# Single replacements in a nanobody against a Flavobacteriaceae AIG2-like protein

The target was a gamma-glutamylcyclotransferase AIG2-like domain-containing protein from Flavobacteriaceae.

Target sequence: MPTASNYLFVYGTLMQDFKNEMSQFLASHSQFIAHGYFTGKLYEVDGFPGAIPSDDEHEKVYGSVFKLHDINKVFEVLDAYEGIDKTSSEPDLYNRVLVDVSLDNKESLSCWVYIYNFPVDTLKRIPSGNYKSSI

Its site combined helices and loops, with acidic side chains set among aromatic and aliphatic ones. The binder was a nanobody (VHH).

Starting sequence: QVQLVESGGGMVQPGGSLRLSCAASGFTFSHRFMSWVRRAPGKGPEWVSVINYKSGWISYADSVEGRFTISRDNAKNTLYLQMNSLKPEDTALYYCARGEPGNGIEGLMYWGQGTQVTVSS

This is the structural model for those sequences.
């Protein structure tokens, strides 16, 4: 059985500096905890990011951790946005999984994260691990 | 090569309806958010609506919500915009675009040629 967590790690368009409808929804239903990273690789998926886990500790995906209020309701909305639909036969664009996130205060926290679910071999790697909006 | 080809524009009286189509090719349509954007005379581009790849999440600009309906048919690689209760201020060149607007429409890098919608008495 998967373990539970009230924490969400975001590394893409849900971060507050993007100021879209869903980043504002997240902000109004959560509390910002810290910045951090998980061990993974970040890719450009033609206007949005996709990250996958890595076994190489030198590979990092940076982002923000939020403590969710009303986790079931919040994930109902966020999963639909990210294309997770258990009633559909089409593969999901992301899977929501738990990862260990290293916080900027050096503590570790188990967080939910949306992991990209399609091949990355033709995508442009973002070696910095930081997804940033265009100017 | 990414191609987006809009069709279905035309002239209509206020209160009328039109259905726009966008034929997509050159990429995996079913893996992408898709948007409609419009450019009214004398104005910059305005985002109209967005739909995720499974149609489970849809958003509209306030100015069109309740009147316009975005949809997609992934088997036909086609995006649609049903426009009802049209107003003169809906007059614009309508573009199909790949992706979701983030900090504005600048993140929408692939656009079609557009189809003209004109609403006048």
């Amino acid at each position: 059985m998967p373990t539970a967590s009230n924490y969400l790690f975001v590394y893409g368009t849900l971060m507050q500096d993007f100021k879209n409808e869903m980043s504002q929804f997240l902000a109004s239903h959560s509390q910002f905890i810290a910045h951090g990273y998980f061990t993974g690789k970040l890719y450009e998926v033609d206007g949005f990011p996709g990250a996958i886990p890595s076994d190489d500790e030198h590979e990092k995906v940076y982002g923000s951790v939020f403590k969710l209020h009303d986790i079931n309701k919040v994930f109902e909305v966020l999963d639909a946005y990210e294309g997770i639909d258990k009633t559909s036969s089409e593969p999901d664009l992301y899977n929501r999984v738990l990862v260990d996130v290293s916080l900027d205060n050096k503590e570790s926290l188990s967080c939910w994260v949306y992991i990209y679910n399609f091949p990355v071999d033709t995508l442009k790697r973002i070696p910095s691990g930081n997804y940033k909006s265009s100017i | 090569q990414v191609q987006l080809v809009e069709s279905g524009g035309g002239m209509v009286q206020p209160g009328g309806s039109l259905r726009l189509s966008c034929a997509a090719s050159g990429f995996t349509f079913s893996h992408r958010f898709m948007s409609w954007v419009r450019r009214a005379p004398g104005k910059g581009p305005e985002w109209v609506s967005v739909i995720n790849y499974k149609s489970g999440w849809i958003s509209y600009a306030d100015s069109v919500e309740g009147r316009f309906t975005i949809s997609r048919d992934n088997a036909k690689n086609t995006l649609y915009l049903q426009m009802n209760s049209l107003k003169p201020e809906d007059t614009a060149l309508y573009y199909c675009a790949r992706g979701e607007p983030g900090n504005g429409i600048e993140g929408l890098m692939y656009w079609g040629q557009g189809t003209q919608v004109t609403v006048s008495s």

Each variant was compared with the working design, the best one up to that point. All structures, and every gain, loss or lack of change, were computed rather than measured. Residues were numbered sequentially along each chain, without an antibody scheme.

## G56T

G56T, in CDR2, was predicted to improve binding greatly. The starting nanobody could not be placed reliably on the target, so there were no earlier contacts to compare. T56 hydrogen-bonded to the backbone of target A80 and lay against A80 and D85. Threonine offers a hydroxyl and a methyl group and restricts the backbone more than glycine does, any of which may have helped seat the loop. This variant became the working design.

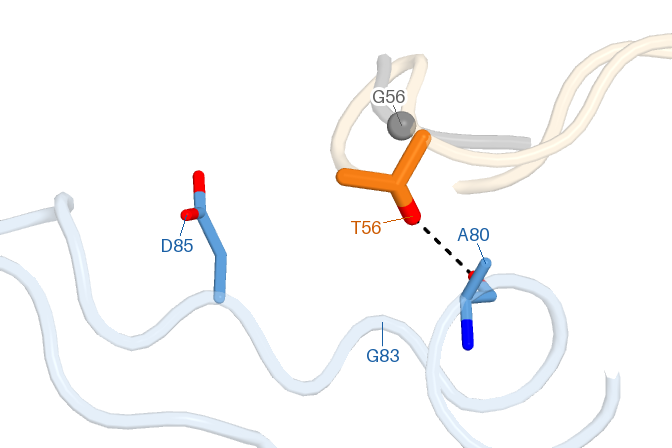
G56T, with the old residue in gray, the new one in orange and target A80, G83 and D85 in blue. The close-ups each come from a single predicted structure, whose polar contacts are dashed; the text goes by what most predictions agree on, which may be fewer bonds.

## K54H

The K54H variant was a poorer predicted binder. In CDR2, K54 had formed a salt bridge with target D92, bonded to the E90 backbone and rested on G83. Histidine touched all three and hydrogen-bonded to D92 and the backbones of G83 and P91. Being mostly neutral, it probably could not replace the charge pairing. A backbone hydrogen bond between binder N103 and target F18 also disappeared. Lysine was kept.

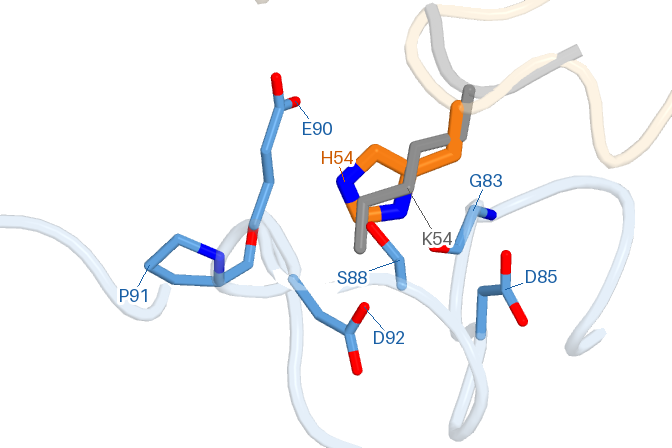
K54H with target G83, D85, S88, E90, P91 and D92.

## Y53H

Y53H, also in CDR2, was expected to help. Tyrosine had hydrogen-bonded to the backbones of target E82 and L93 and pressed against both residues and G83. Histidine retained only the E82 bond and the L93 contact. The contacts alone did not explain the gain, although a smaller side chain may have fitted more easily. Y53H was carried forward.

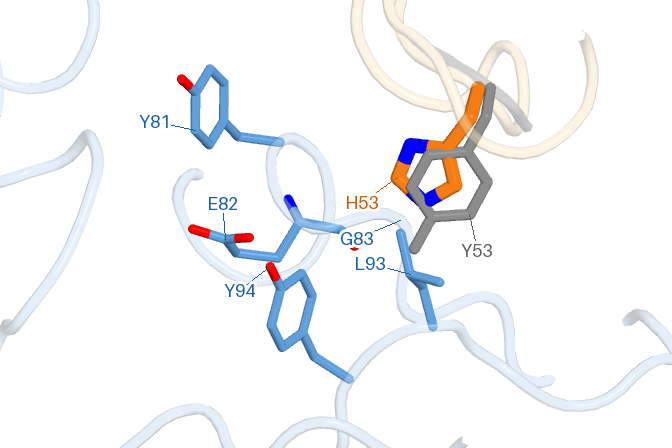
Y53H with target Y81, E82, G83, L93 and Y94.

## F33L

In CDR1, F33L was predicted to destabilize the complex. Phenylalanine had lain against target Y81, which leucine hardly reached, suggesting that the aromatic ring covered that surface better. Binder H53 also lost its hydrogen bond to the target E82 backbone. The working design retained F33.

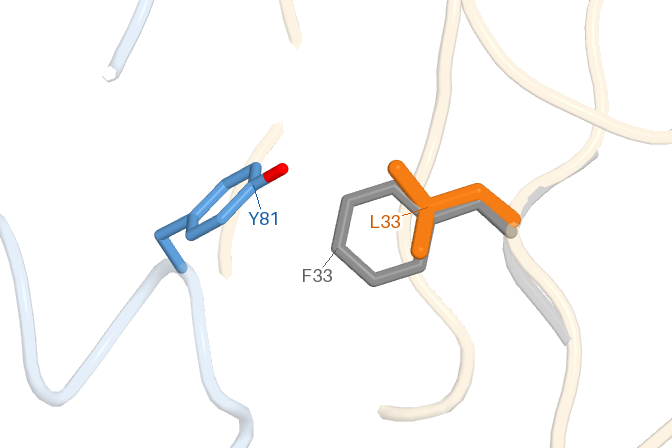
F33L beside target Y81.

## R32H

The CDR1 replacement R32H gave a better predicted binder. Like arginine, histidine hydrogen-bonded to the backbone of target D46 and contacted F48, but it also packed against D46. Arginine had made no salt bridge there, so a compact ring may have suited this loop better than a long, charged chain. The working design became G56T/Y53H/R32H.

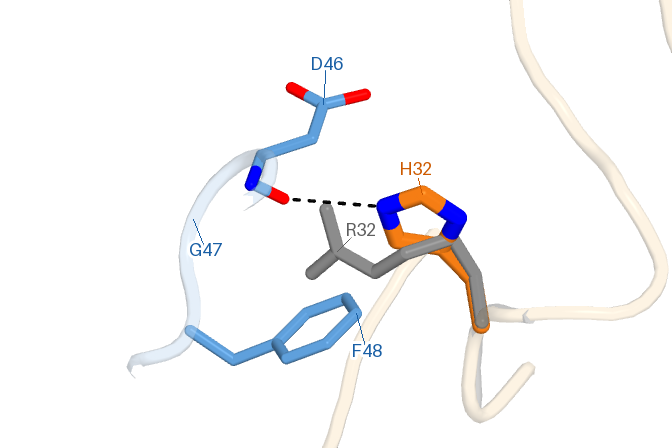
R32H with target D46, G47 and F48.

## H53Q

H53Q left predicted binding about the same. Glutamine preserved the hydrogen bond to the target E82 backbone but gave up the L93 contact, and binder K54 lost its bond to the target G83 backbone. Neither lost interaction appeared essential. H53 stayed in place.

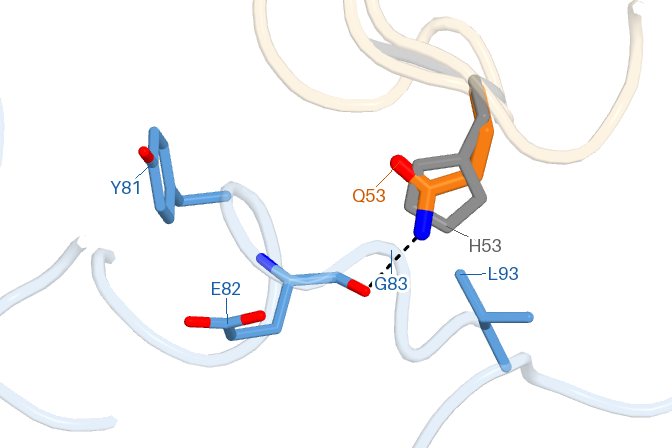
H53Q with target Y81, E82, G83 and L93.

## K54L

K54L was expected to hurt. In the working design, lysine formed a salt bridge with target D92, lay against G83 and hydrogen-bonded to the G83 backbone. Leucine kept only the packing on G83. A nonpolar side chain cannot pair with a carboxylate, which again pointed to the value of lysine's charge. The replacement was dropped.

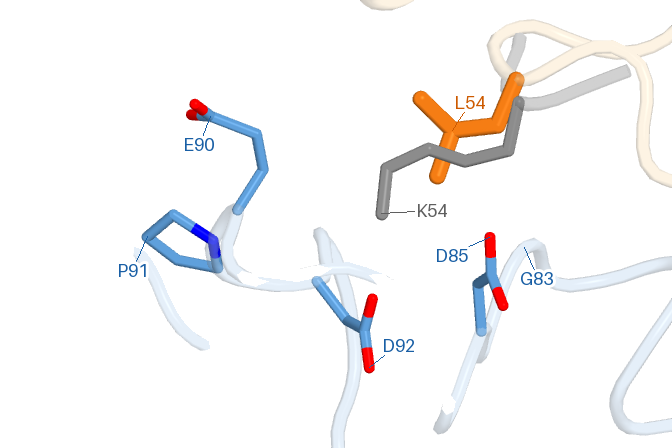
K54L with target G83, D85, E90, P91 and D92.

## N103E

N103E, in CDR3, was predicted neither to improve nor to impair binding. Asparagine had only grazed target K19, whereas glutamate formed a salt bridge with it. The attraction may have been offset by the cost of removing water from both charges. The working design was unchanged.

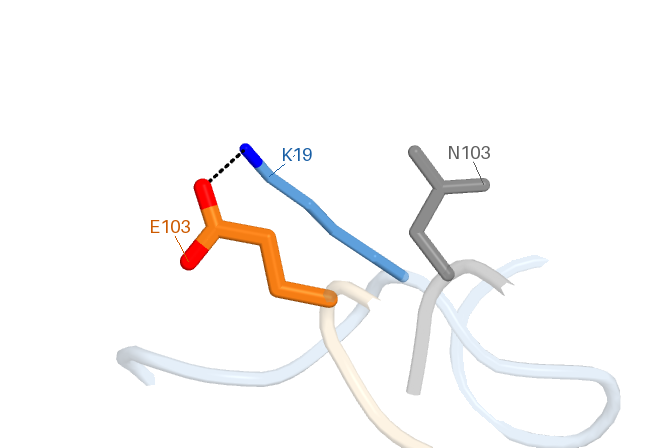
N103E beside target K19.

## H31R

Predicted binding held roughly steady with H31R in CDR1. Both histidine and arginine rested on target L93 and F118. Arginine's long chain presumably covered this hydrophobic patch about as well as the ring, while its charge found no partner. H31 was retained.

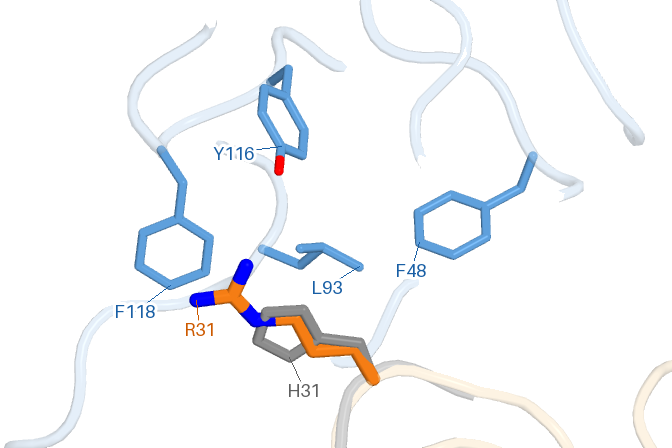
H31R with target F48, L93, Y116 and F118.

## K54H on G56T/Y53H/R32H

On this background, K54H was predicted to impair binding severely. Histidine preserved both the packing on target G83 and the hydrogen bond to its backbone, but the D92 salt bridge was gone. Unlike in the earlier K54H variant, no hydrogen bond to D92 took its place, which may have contributed to the larger penalty. Why histidine fared worse than leucine was unclear from the contacts. K54 remained.

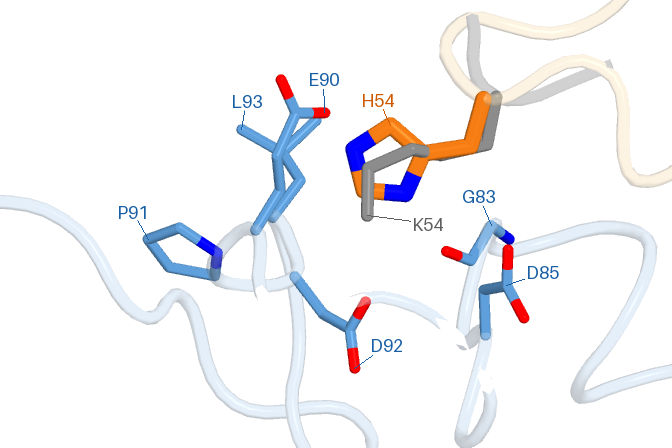
K54H with target G83, D85, E90, P91, D92 and L93.

## E100P

The CDR3 replacement E100P was expected to make little difference. Glutamate had contacted target N20 and Y81 and hydrogen-bonded to Y81, while proline merely brushed G47. Its neighbors seemed to compensate: binder P101 settled on target F48, the binder G102 backbone bonded to target Y81, and binder N103 bonded to the target E21 backbone. E100P was not adopted.

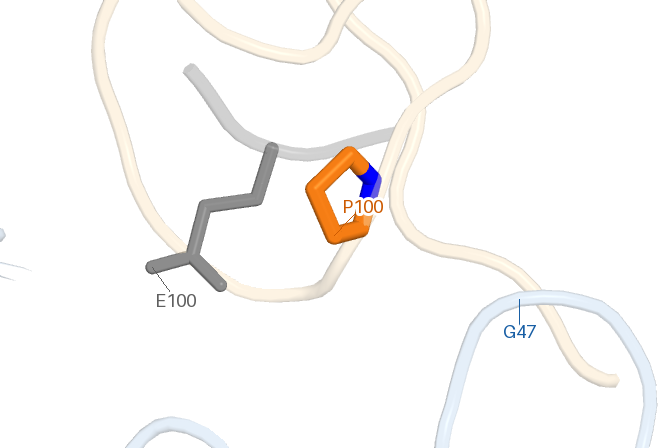
E100P near target G47, with the old binder laid onto the new pose.

## G107E

G107E produced a comparable predicted binder. Glycine and glutamate alike made only glancing contact with target I135, so this CDR3 position probably lay too near the edge of the interface for the replacement to matter. Glycine stayed.

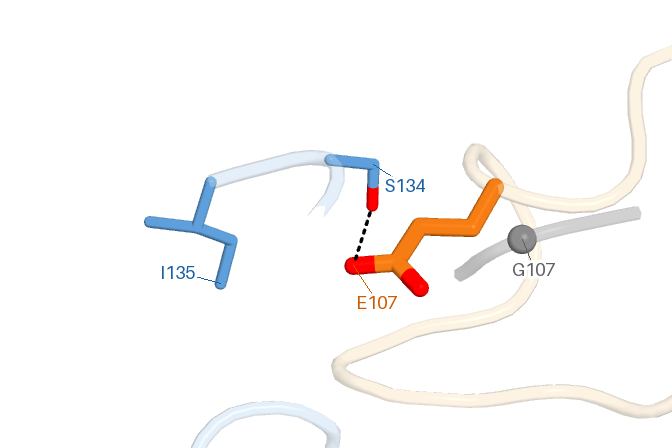
G107E with target S134 and I135.

## H53N

The predicted stability of the complex was essentially unchanged by H53N. Histidine's hydrogen bond to the target E82 backbone and its packing on L93 gave way to marginal contacts with E82, G83 and L93. Since histidine, glutamine and asparagine performed alike, avoiding tyrosine's bulk seemed to matter more than any particular contact. The working design kept H53.

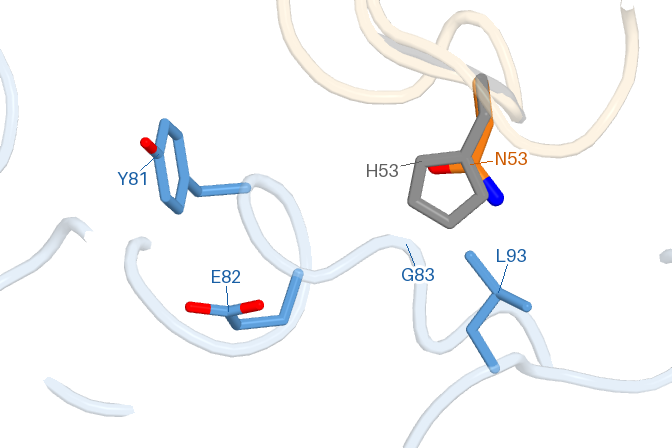
H53N with target Y81, E82, G83 and L93.

## F33Y

F33Y was predicted to impair binding. Tyrosine still lay against target Y81 and added a hydrogen bond to its backbone, but binder H53 lost its bond to the target E82 backbone. H53N had shed that bond without penalty, so its loss was an incomplete explanation. The extra hydroxyl may have been awkward to accommodate. The variant was set aside.

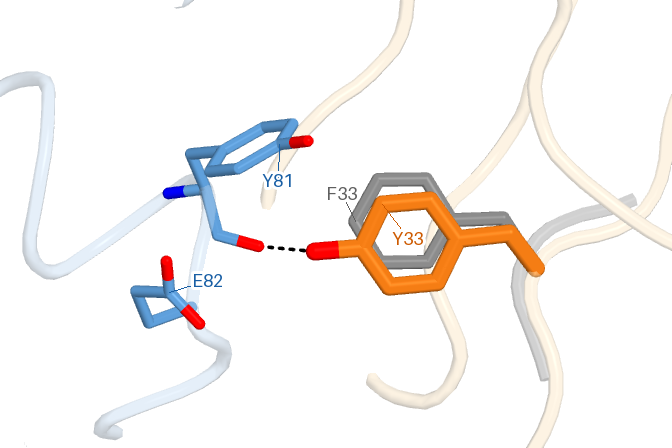
F33Y with target Y81 and E82.

## F33P

F33P made a far poorer predicted binder. Proline still contacted target Y81, but the nanobody shifted on the site. Binder H31 left target L93 and F118 for F48, binder H32 stopped packing on target D46, and binder T28 gained hydrogen bonds to D46. Proline lacks an aromatic ring and constrains the backbone, and it may have forced CDR1 into a less favorable arrangement. F33 was kept.

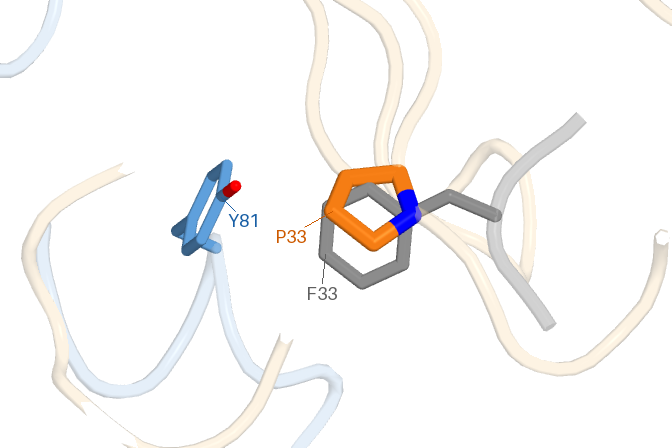
F33P beside target Y81.

## G56T/Y53H/R32H

The best design overall was G56T/Y53H/R32H, a far better predicted binder than the start, with a confidently modelled interface.

Final sequence: QVQLVESGGGMVQPGGSLRLSCAASGFTFSHHFMSWVRRAPGKGPEWVSVINHKSTWISYADSVEGRFTISRDNAKNTLYLQMNSLKPEDTALYYCARGEPGNGIEGLMYWGQGTQVTVSS

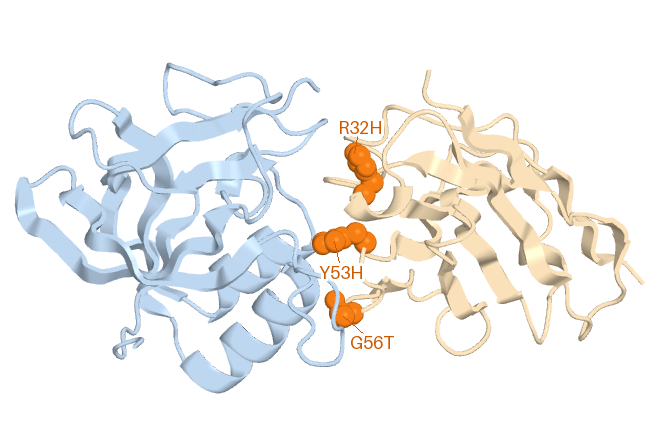
The final complex, with the target in pale blue, the binder in pale orange and the side chains changed by G56T/Y53H/R32H as orange spheres.

CDR2 carried much of the modelled interface. Binder N52, H53, K54 and T56 hydrogen-bonded to the target backbone from A80 to G83, W57 covered target E21, M22 and Y81, and S59 bonded to target E21. In CDR1, residues 31 to 33 met target L93, F118, D46, F48 and Y81. In CDR3, R98 paired with target D46 and E100 bonded to target Y81. Binder N52, W57, S59 and R98 were never varied, so their individual importance was untested.

The predictions favored a binder with threonine over glycine at 56, a positively charged lysine at 54 facing target D92, phenylalanine at 33 against target Y81, histidine over arginine at 32, and a polar side chain smaller than tyrosine at 53. They were indifferent to the replacements tried at 31, 100, 103 and 107. They disfavored histidine or leucine at 54, and leucine, tyrosine or especially proline at 33, even where these brought new hydrogen bonds.